Engineer: Which surface of the target does this binder cover?

Analyst: It covers a mostly helical patch, with neighbouring acidic loops, on the GST N-terminal domain of Arabidopsis thaliana glutathione S-transferase U14. All structures and outcomes here are model predictions, so experiments might show something different.

Engineer: The target sequence is: DTVKLIGCSDDPFSIRPRVALHLKSIKYEYLEEPDDDLGEKSQLLLKSNPIHKKTPVLIHGDLAICESLNIVQYLDEAWPSDP

The starting minibinder, 86 residues long, is: SSNHLSKAERIESARKAAVNFADLLLNKLQKAVKKGDEDKVEKWLNKLKAFLDAIDKVAEIAGVDELYDIREELAEMIKKRVKAMQ

This is the structural model for those sequences.
């Protein structure tokens, strides 16, 4: 399954899933959303997180996981760390 | 694909990602300082503090103590960069 991360570089909470992905050496496609001040939210973001319409969002196959800490917990469960 | 990188290599990869993210926030802060936009200066300083706190939370949840060391390194880098803007 593919892994995509929808993030925003001006949102410090977007670092949480980014760090977790790197700690688990997960290959992912990063999709930058425009700054809240400067642009409209992408259709992918609106579809993936229709309730809050916010980054970050992790897309794993057909599953969309929202909220930065939920994403970190999901990654930890789906890719358990080797010792 | 980076399947089976060592723990040290994965931590270094995470460190580089975090440094790059901090650099983007610092560039926004520098722009605000150059414009004399004090509301934006306060905004980006607060986001840099939240960024450091966000890394601590990942360290706690993932159980990776090396992230606390990375956060201290980032805090020192940020302090140095902010001082240079003044």
């Amino acid at each position: 399954d593919t892994v995509k991360l929808i993030g925003c570089s001006d949102d410090p909470f977007s670092i949480r899933p980014r760090v977790a992905l790197h700690l688990k050496s997960i290959k992912y496609e990063y999709l930058e959303e425009p700054d809240d001040d400067l642009g409209e939210k992408s259709q992918l973001l609106l579809k993936s997180n229709p309730i809050h319409k916010k980054t970050p969002v992790l897309i794993h196959g057909d599953l969309a996981i929202c909220e930065s800490l939920n994403i970190v917990q999901y990654l930890d469960e789906a890719w358990p760390s080797d010792p | 694909s980076s399947n089976h990188l060592s723990k040290a290599e994965r931590i270094e990869s995470a460190r580089k990602a975090a440094v790059n993210f901090a650099d983007l926030l610092l560039n926004k802060l520098q722009k605000a300082v150059k414009k004399g936009d004090e509301d934006k200066v306060e905004k980006w300083l607060n986001k840099l503090k939240a960024f450091l706190d966000a890394i601590d939370k990942v360290a706690e949840i993932a159980g990776v103590d090396e992230l606390y060391d990375i956060r201290e390194e980032l805090a020192e880098m940020i302090k140095k960069r902010v001082k240079a803007m003044q």

The first round changes the binder's alanine 54 to aspartate. In helix 2, the alanine rests against target Arg16. Is that neutral for binding?

Analyst: No, it's predicted to be highly detrimental. No reliable bound arrangement emerges. Even with arginine nearby, burying a carboxylate here may cost too much.

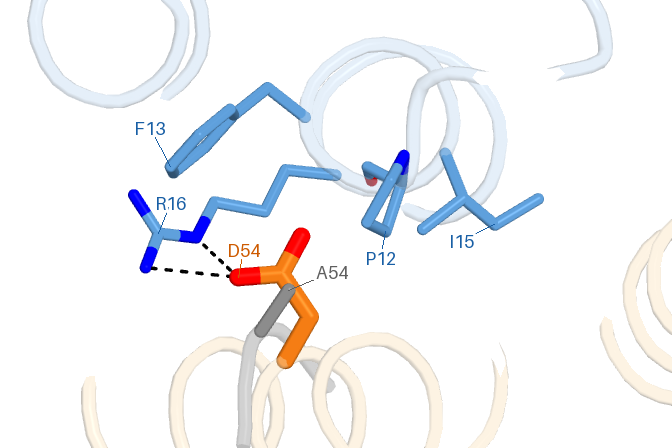
Alanine 54 to aspartate, with the old side chain gray, the new one orange, and target Pro12, Phe13, Ile15 and Arg16 blue. These views use one predicted model apiece and draw its polar contacts as dashes; the description keeps to bonds found in a majority of the models.

Engineer: Would I regret ordering phenylalanine 21 to proline with alanine 50 to leucine? Phe21, in helix 1, touches target Ser9, Asp11, Pro12, Ser14 and Ile15. Ala50, in helix 2, touches target Pro12.

Analyst: No, predicted binding improves, and this becomes the baseline for comparison. Pro21 keeps only target Ile15, while Leu50 stays on Pro12. This round alone can't apportion the credit.

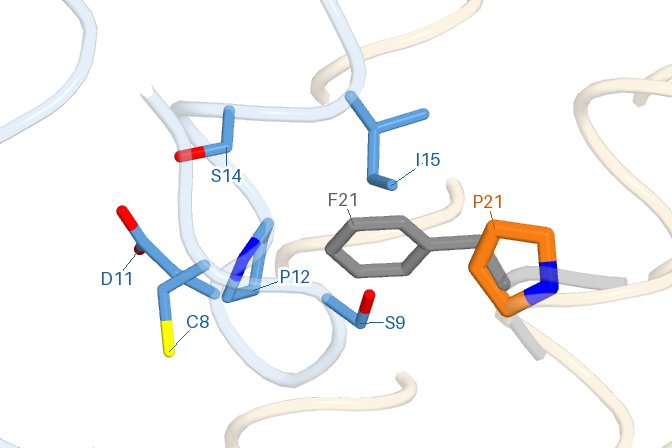
Phenylalanine 21 to proline, beside target Ser9, Pro12 and Ile15.

Engineer: Is reverting proline 21 to phenylalanine likely to make the binder stickier, given that proline reaches only target Ile15?

Analyst: Yes, it's predicted to be stickier, and becomes the baseline. The ring regains its contacts, and removing proline probably steadies the helix. Leu50 is now the only difference from the start, so it earns credit, perhaps for covering target Pro12 more fully.

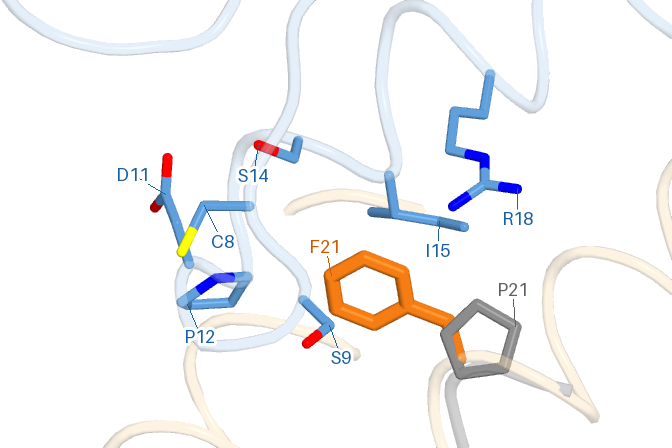
Proline 21 to phenylalanine, beside target Asp11, Pro12 and Ile15.

Engineer: Say whether isoleucine 11 to tryptophan hurts or helps. This helix 1 residue only grazes target Leu23.

Analyst: It hurts badly in the prediction. Tryptophan also just grazes Leu23, while binder Ile61 and Val64 lose target Val72 and Leu23, respectively. The bulky ring may shift how the binder sits.

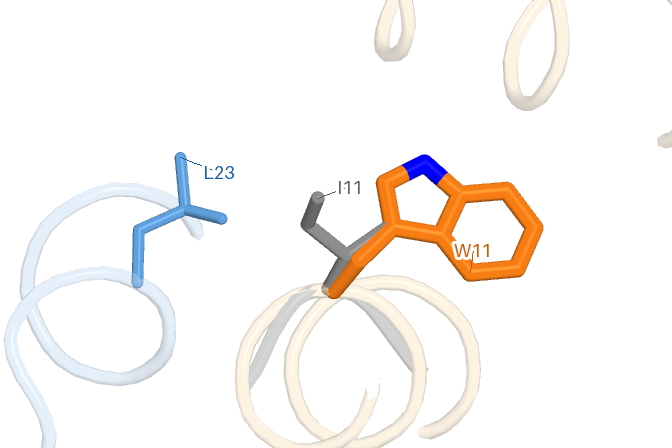
Isoleucine 11 to tryptophan, near target Leu23.

Engineer: Is lysine 47 to phenylalanine favourable? From helix 2, the lysine hydrogen-bonds to the target's Asp10 backbone and lies against Pro12.

Analyst: No, it's predicted to be strongly unfavourable. The ring touches both residues but cannot donate that hydrogen bond, which probably matters on this acidic loop.

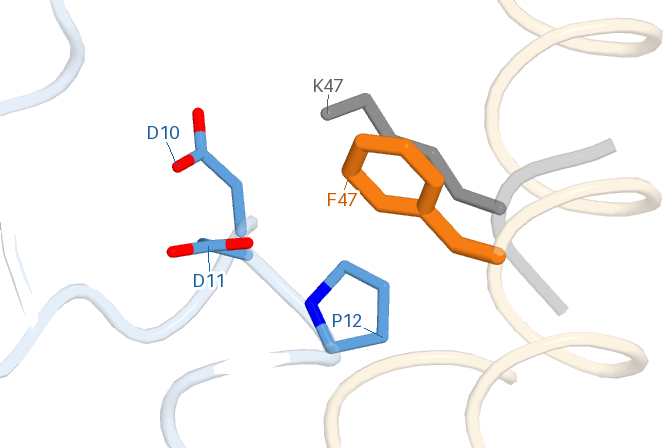
Lysine 47 to phenylalanine, with target Asp10, Asp11 and Pro12.

Engineer: Is alanine 17 to isoleucine neutral? The alanine, in helix 1, sits against target His22.

Analyst: Yes, computed binding is about the same, so the baseline keeps alanine. Isoleucine also reaches target Ile15 and Arg18, but binder Ile55 loses Ile15, so gains and losses may cancel.

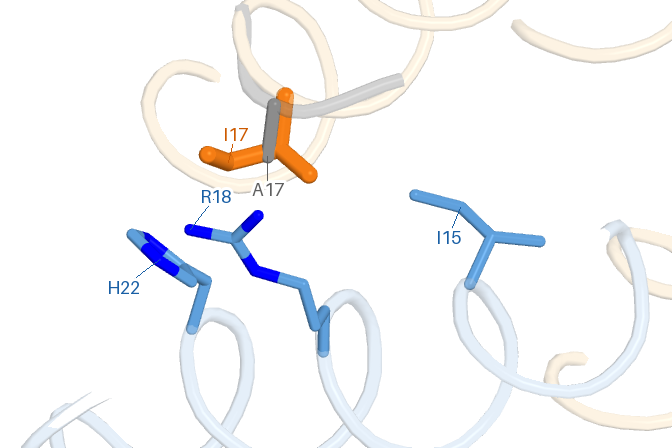
Alanine 17 to isoleucine, with target Ile15, Arg18 and His22.

Engineer: Would I regret serine 13 to aspartate? That serine, a turn earlier, hydrogen-bonds to target His22.

Analyst: Probably, as predicted binding gets far worse. Aspartate still touches His22 but loses the hydrogen bond, and new salt bridges elsewhere don't compensate. The histidine seems to prefer a small, neutral hydroxyl.

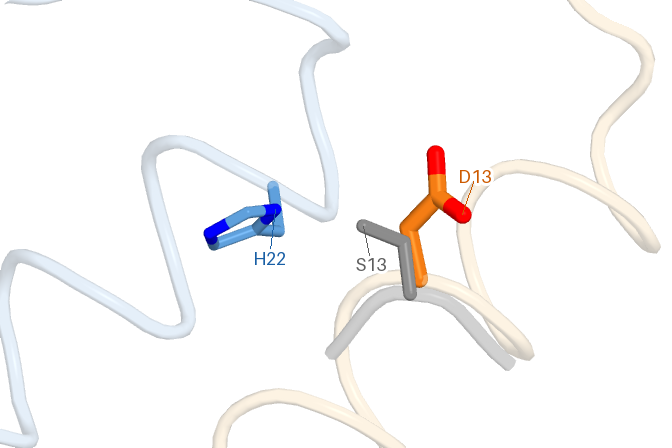
Serine 13 to aspartate, beside target His22.

Engineer: Is isoleucine 11 to methionine likely to be stickier, where isoleucine only brushes target Leu23?

Analyst: No, binding is expected to be about unchanged, and the baseline stands. Methionine settles against Leu23 without evident benefit. Its flexibility may let it fit where tryptophan is disruptive.

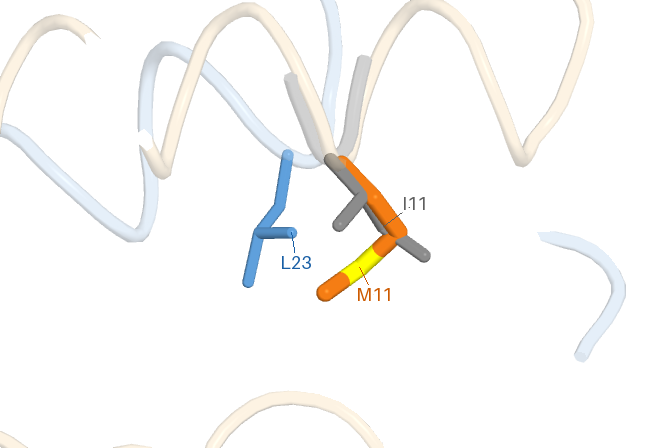
Isoleucine 11 to methionine, near target Leu23.

Engineer: Does arginine 10 to tyrosine hurt or help? In helix 1, the arginine hydrogen-bonds to the target's Leu23 backbone and lies along Leu23, Lys24 and Ser25.

Analyst: It hurts predicted binding severely. The binder has no convincing placement on the target. A rigid ring probably can't reproduce arginine's reach to that backbone.

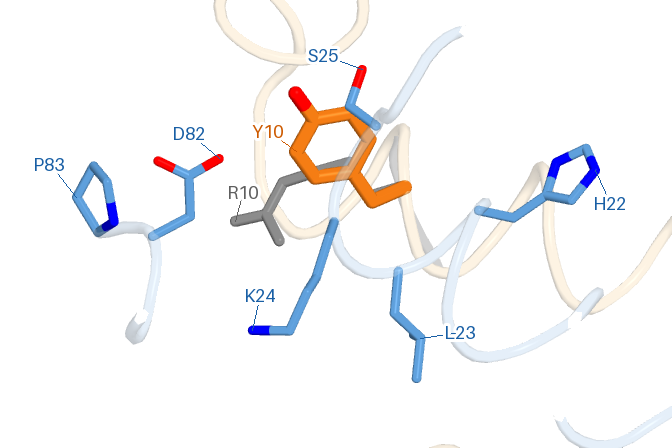
Arginine 10 to tyrosine, overlaid on the baseline pose, with target Leu23, Lys24 and Ser25.

Engineer: Could you say whether lysine 28 to tryptophan is favourable? This helix 1 lysine forms a salt bridge with target Asp10.

Analyst: It's modelled as very unfavourable. Tryptophan finds no lasting contact with the target, so the likely cost is a charge pair lost with nothing in return.

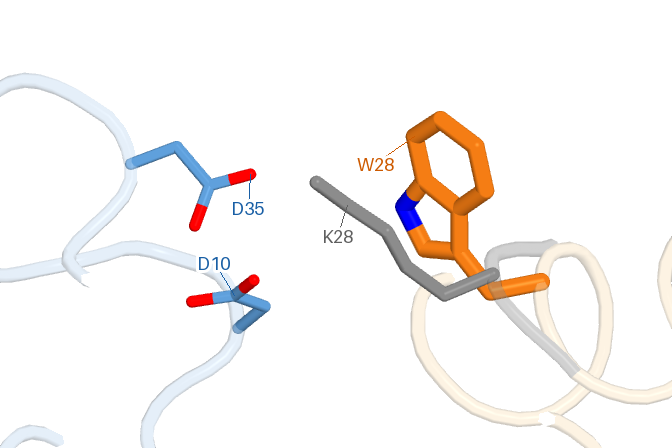
Lysine 28 to tryptophan, with target Asp10 and Asp35.

Engineer: Is phenylalanine 21 to glycine neutral? The ring still touches target Ser9, Asp11, Pro12, Ser14 and Ile15.

Analyst: No, it's predicted to be beneficial, and joins the baseline. Glycine makes no consistent target contact, while binder Phe51 gains target Pro12. Removing the ring may let helix 2 settle without proline's backbone strain, though the contacts don't fully explain the gain.

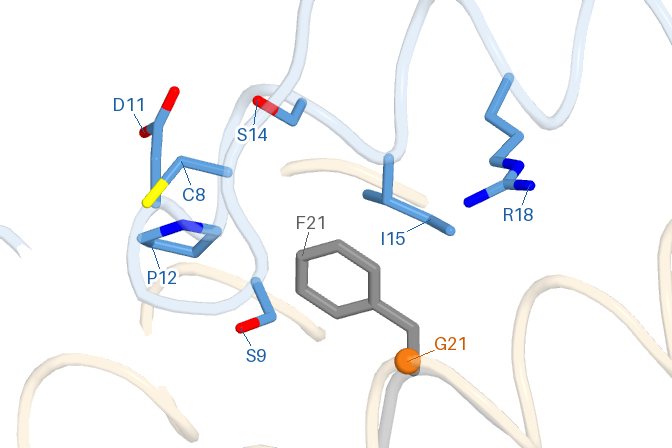
Phenylalanine 21 to glycine, beside target Ser9, Pro12 and Ile15.

Engineer: Would I regret ordering arginine 10 to isoleucine with alanine 17 to tryptophan? The arginine holds the target's Leu23 backbone, and the alanine meets its His22.

Analyst: Probably, since modelled binding gets much worse. No trustworthy complex emerges. A lost hydrogen bond or crowding near His22 could be responsible, but neither mutation is isolated.

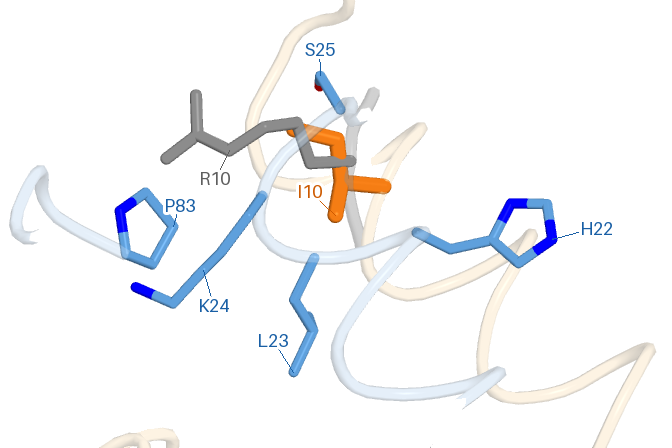
Arginine 10 to isoleucine, with target His22, Leu23 and Ser25.

Engineer: Are alanine 17 to threonine and leucine 25 to isoleucine likely to be stickier together? These helix 1 residues touch target His22 and Asp10, respectively.

Analyst: No, the pair is predicted to be less sticky. Thr17 hydrogen-bonds to target His22 and touches Arg18, and Ile25 stays on Asp10. However, binder Lys47 loses its backbone bond and Lys57 leaves target Arg16. Those losses may outweigh the gains, and either mutation could cause them.

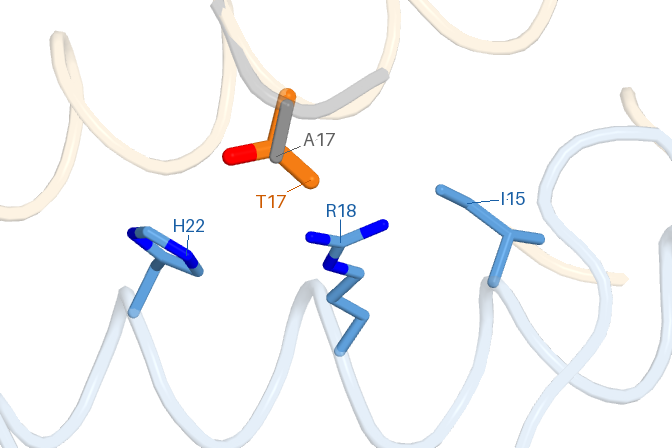
Alanine 17 to threonine, with target Ile15, Arg18 and His22.

Engineer: Say whether lysine 47 to histidine with lysine 57 to glutamate hurts or helps. Along helix 2, Lys47 engages the target's Asp10 backbone and Pro12, and Lys57 its Arg16 and Leu69.

Analyst: The pair hurts greatly in the prediction. His47 keeps both contacts, but Glu57 only skims its partners, and binder Leu25 loses target Asp10. Poorer packing or less positive charge near the acidic loop might explain it, but the mutations can't be separated.

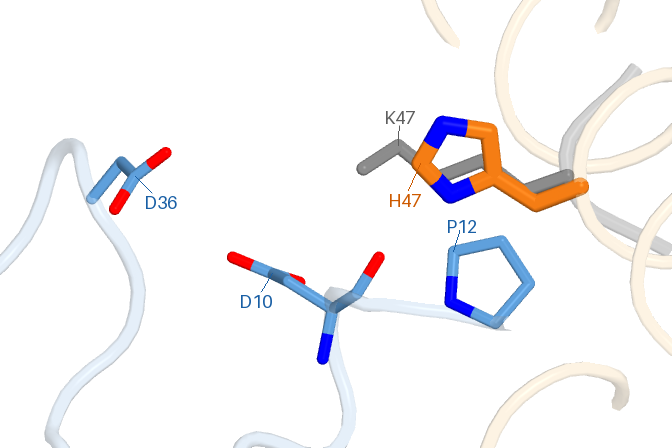
Lysine 47 to histidine, with target Asp10, Pro12 and Asp36.

Engineer: Is arginine 10 to leucine favourable? The arginine still bonds to the target's Leu23 backbone and touches Leu23 through Ser25.

Analyst: No, it's computed to be unfavourable. Leucine keeps touching Leu23 and Ser25 but loses Lys24 and the hydrogen bond, and binder Asn3 loses its bond to Ser25. Packing alone appears to be a poor substitute.

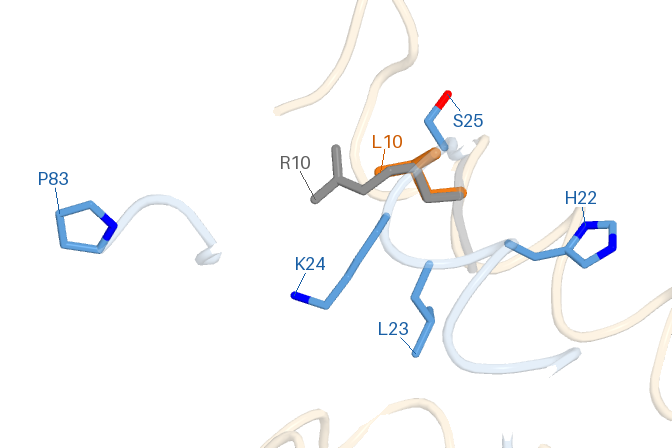
Arginine 10 to leucine, with target Leu23, Lys24 and Ser25.

Engineer: Is alanine 54 to serine neutral, where alanine rests on target Arg16?

Analyst: No, it's beneficial in the prediction, and enters the baseline. Serine hydrogen-bonds to the target's Arg16 and Pro12 backbone, and binder Asp53 gains a salt bridge to Arg16. A small, uncharged hydroxyl seems to satisfy polar groups where aspartate isn't tolerated.

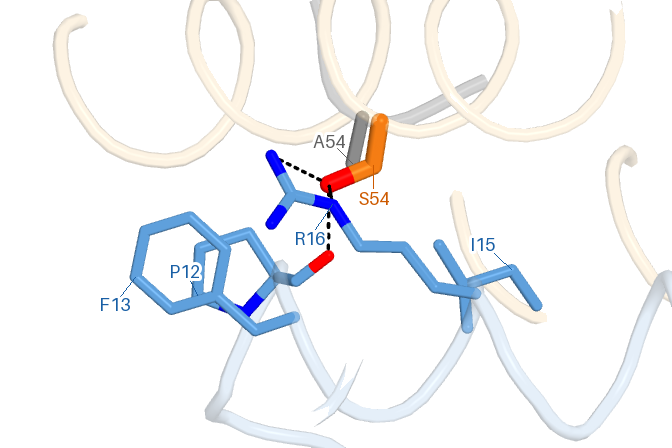
Alanine 54 to serine, with target Pro12 and Arg16.

Engineer: Would I regret isoleucine 61 to methionine? Late in helix 2, the isoleucine nestles against target Leu69, Val72 and Gln73.

Analyst: Not really, as predicted binding hardly changes, though the baseline keeps isoleucine. Methionine touches the same residues, suggesting that either hydrophobic chain serves.

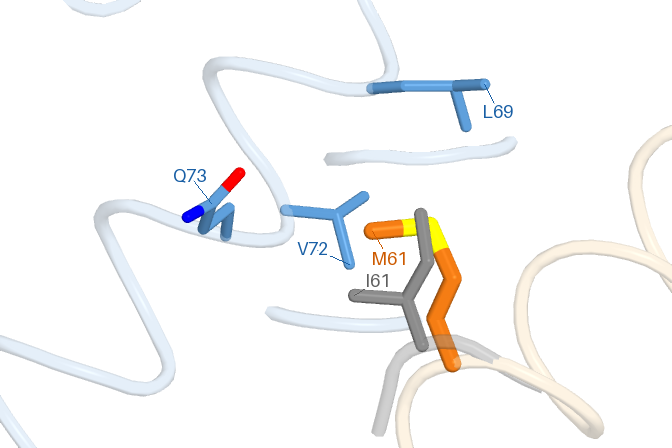
Isoleucine 61 to methionine, with target Leu69, Val72 and Gln73.

Engineer: Which design comes out best overall?

Analyst: The one carrying phenylalanine 21 to glycine, alanine 50 to leucine and alanine 54 to serine. It's predicted to bind far better than the start, with a confidently modelled interface.

Its sequence is: SSNHLSKAERIESARKAAVNGADLLLNKLQKAVKKGDEDKVEKWLNKLKLFLDSIDKVAEIAGVDELYDIREELAEMIKKRVKAMQ

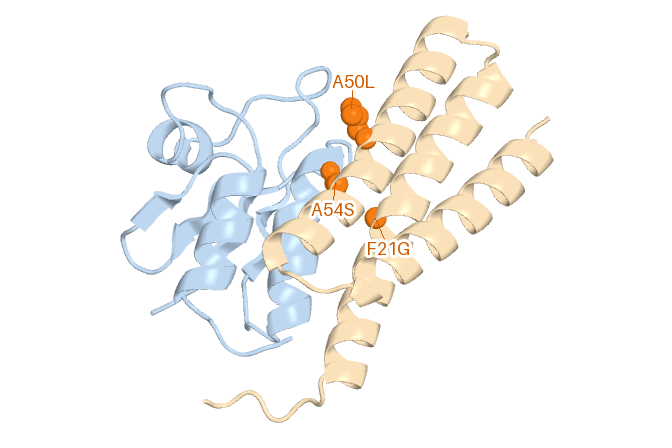
The final complex, with the target pale blue, the binder pale orange, and side chains that differ from the start as orange spheres.

Engineer: What does this target want from a binder?

Analyst: The predictions favour well-placed polar anchors: binder Arg10 on the target's Leu23 backbone, Ser13 on its His22, and Lys28 and Lys47 at its Asp10. Around target Pro12, Phe13 and Ile15, they favour hydrophobic cover from binder Leu50, Phe51 and Ile55, with a small hydroxyl at 54 linking target Pro12 and Arg16.

At binder position 21, glycine ranks above phenylalanine, and phenylalanine above proline, so more contact isn't always better. Methionine at 11 or 61 and isoleucine at 17 are tolerated. The predictions argue against aspartate at 13 or 54, leucine at 10, and the aromatic replacements tried at 10, 11, 28 and 47.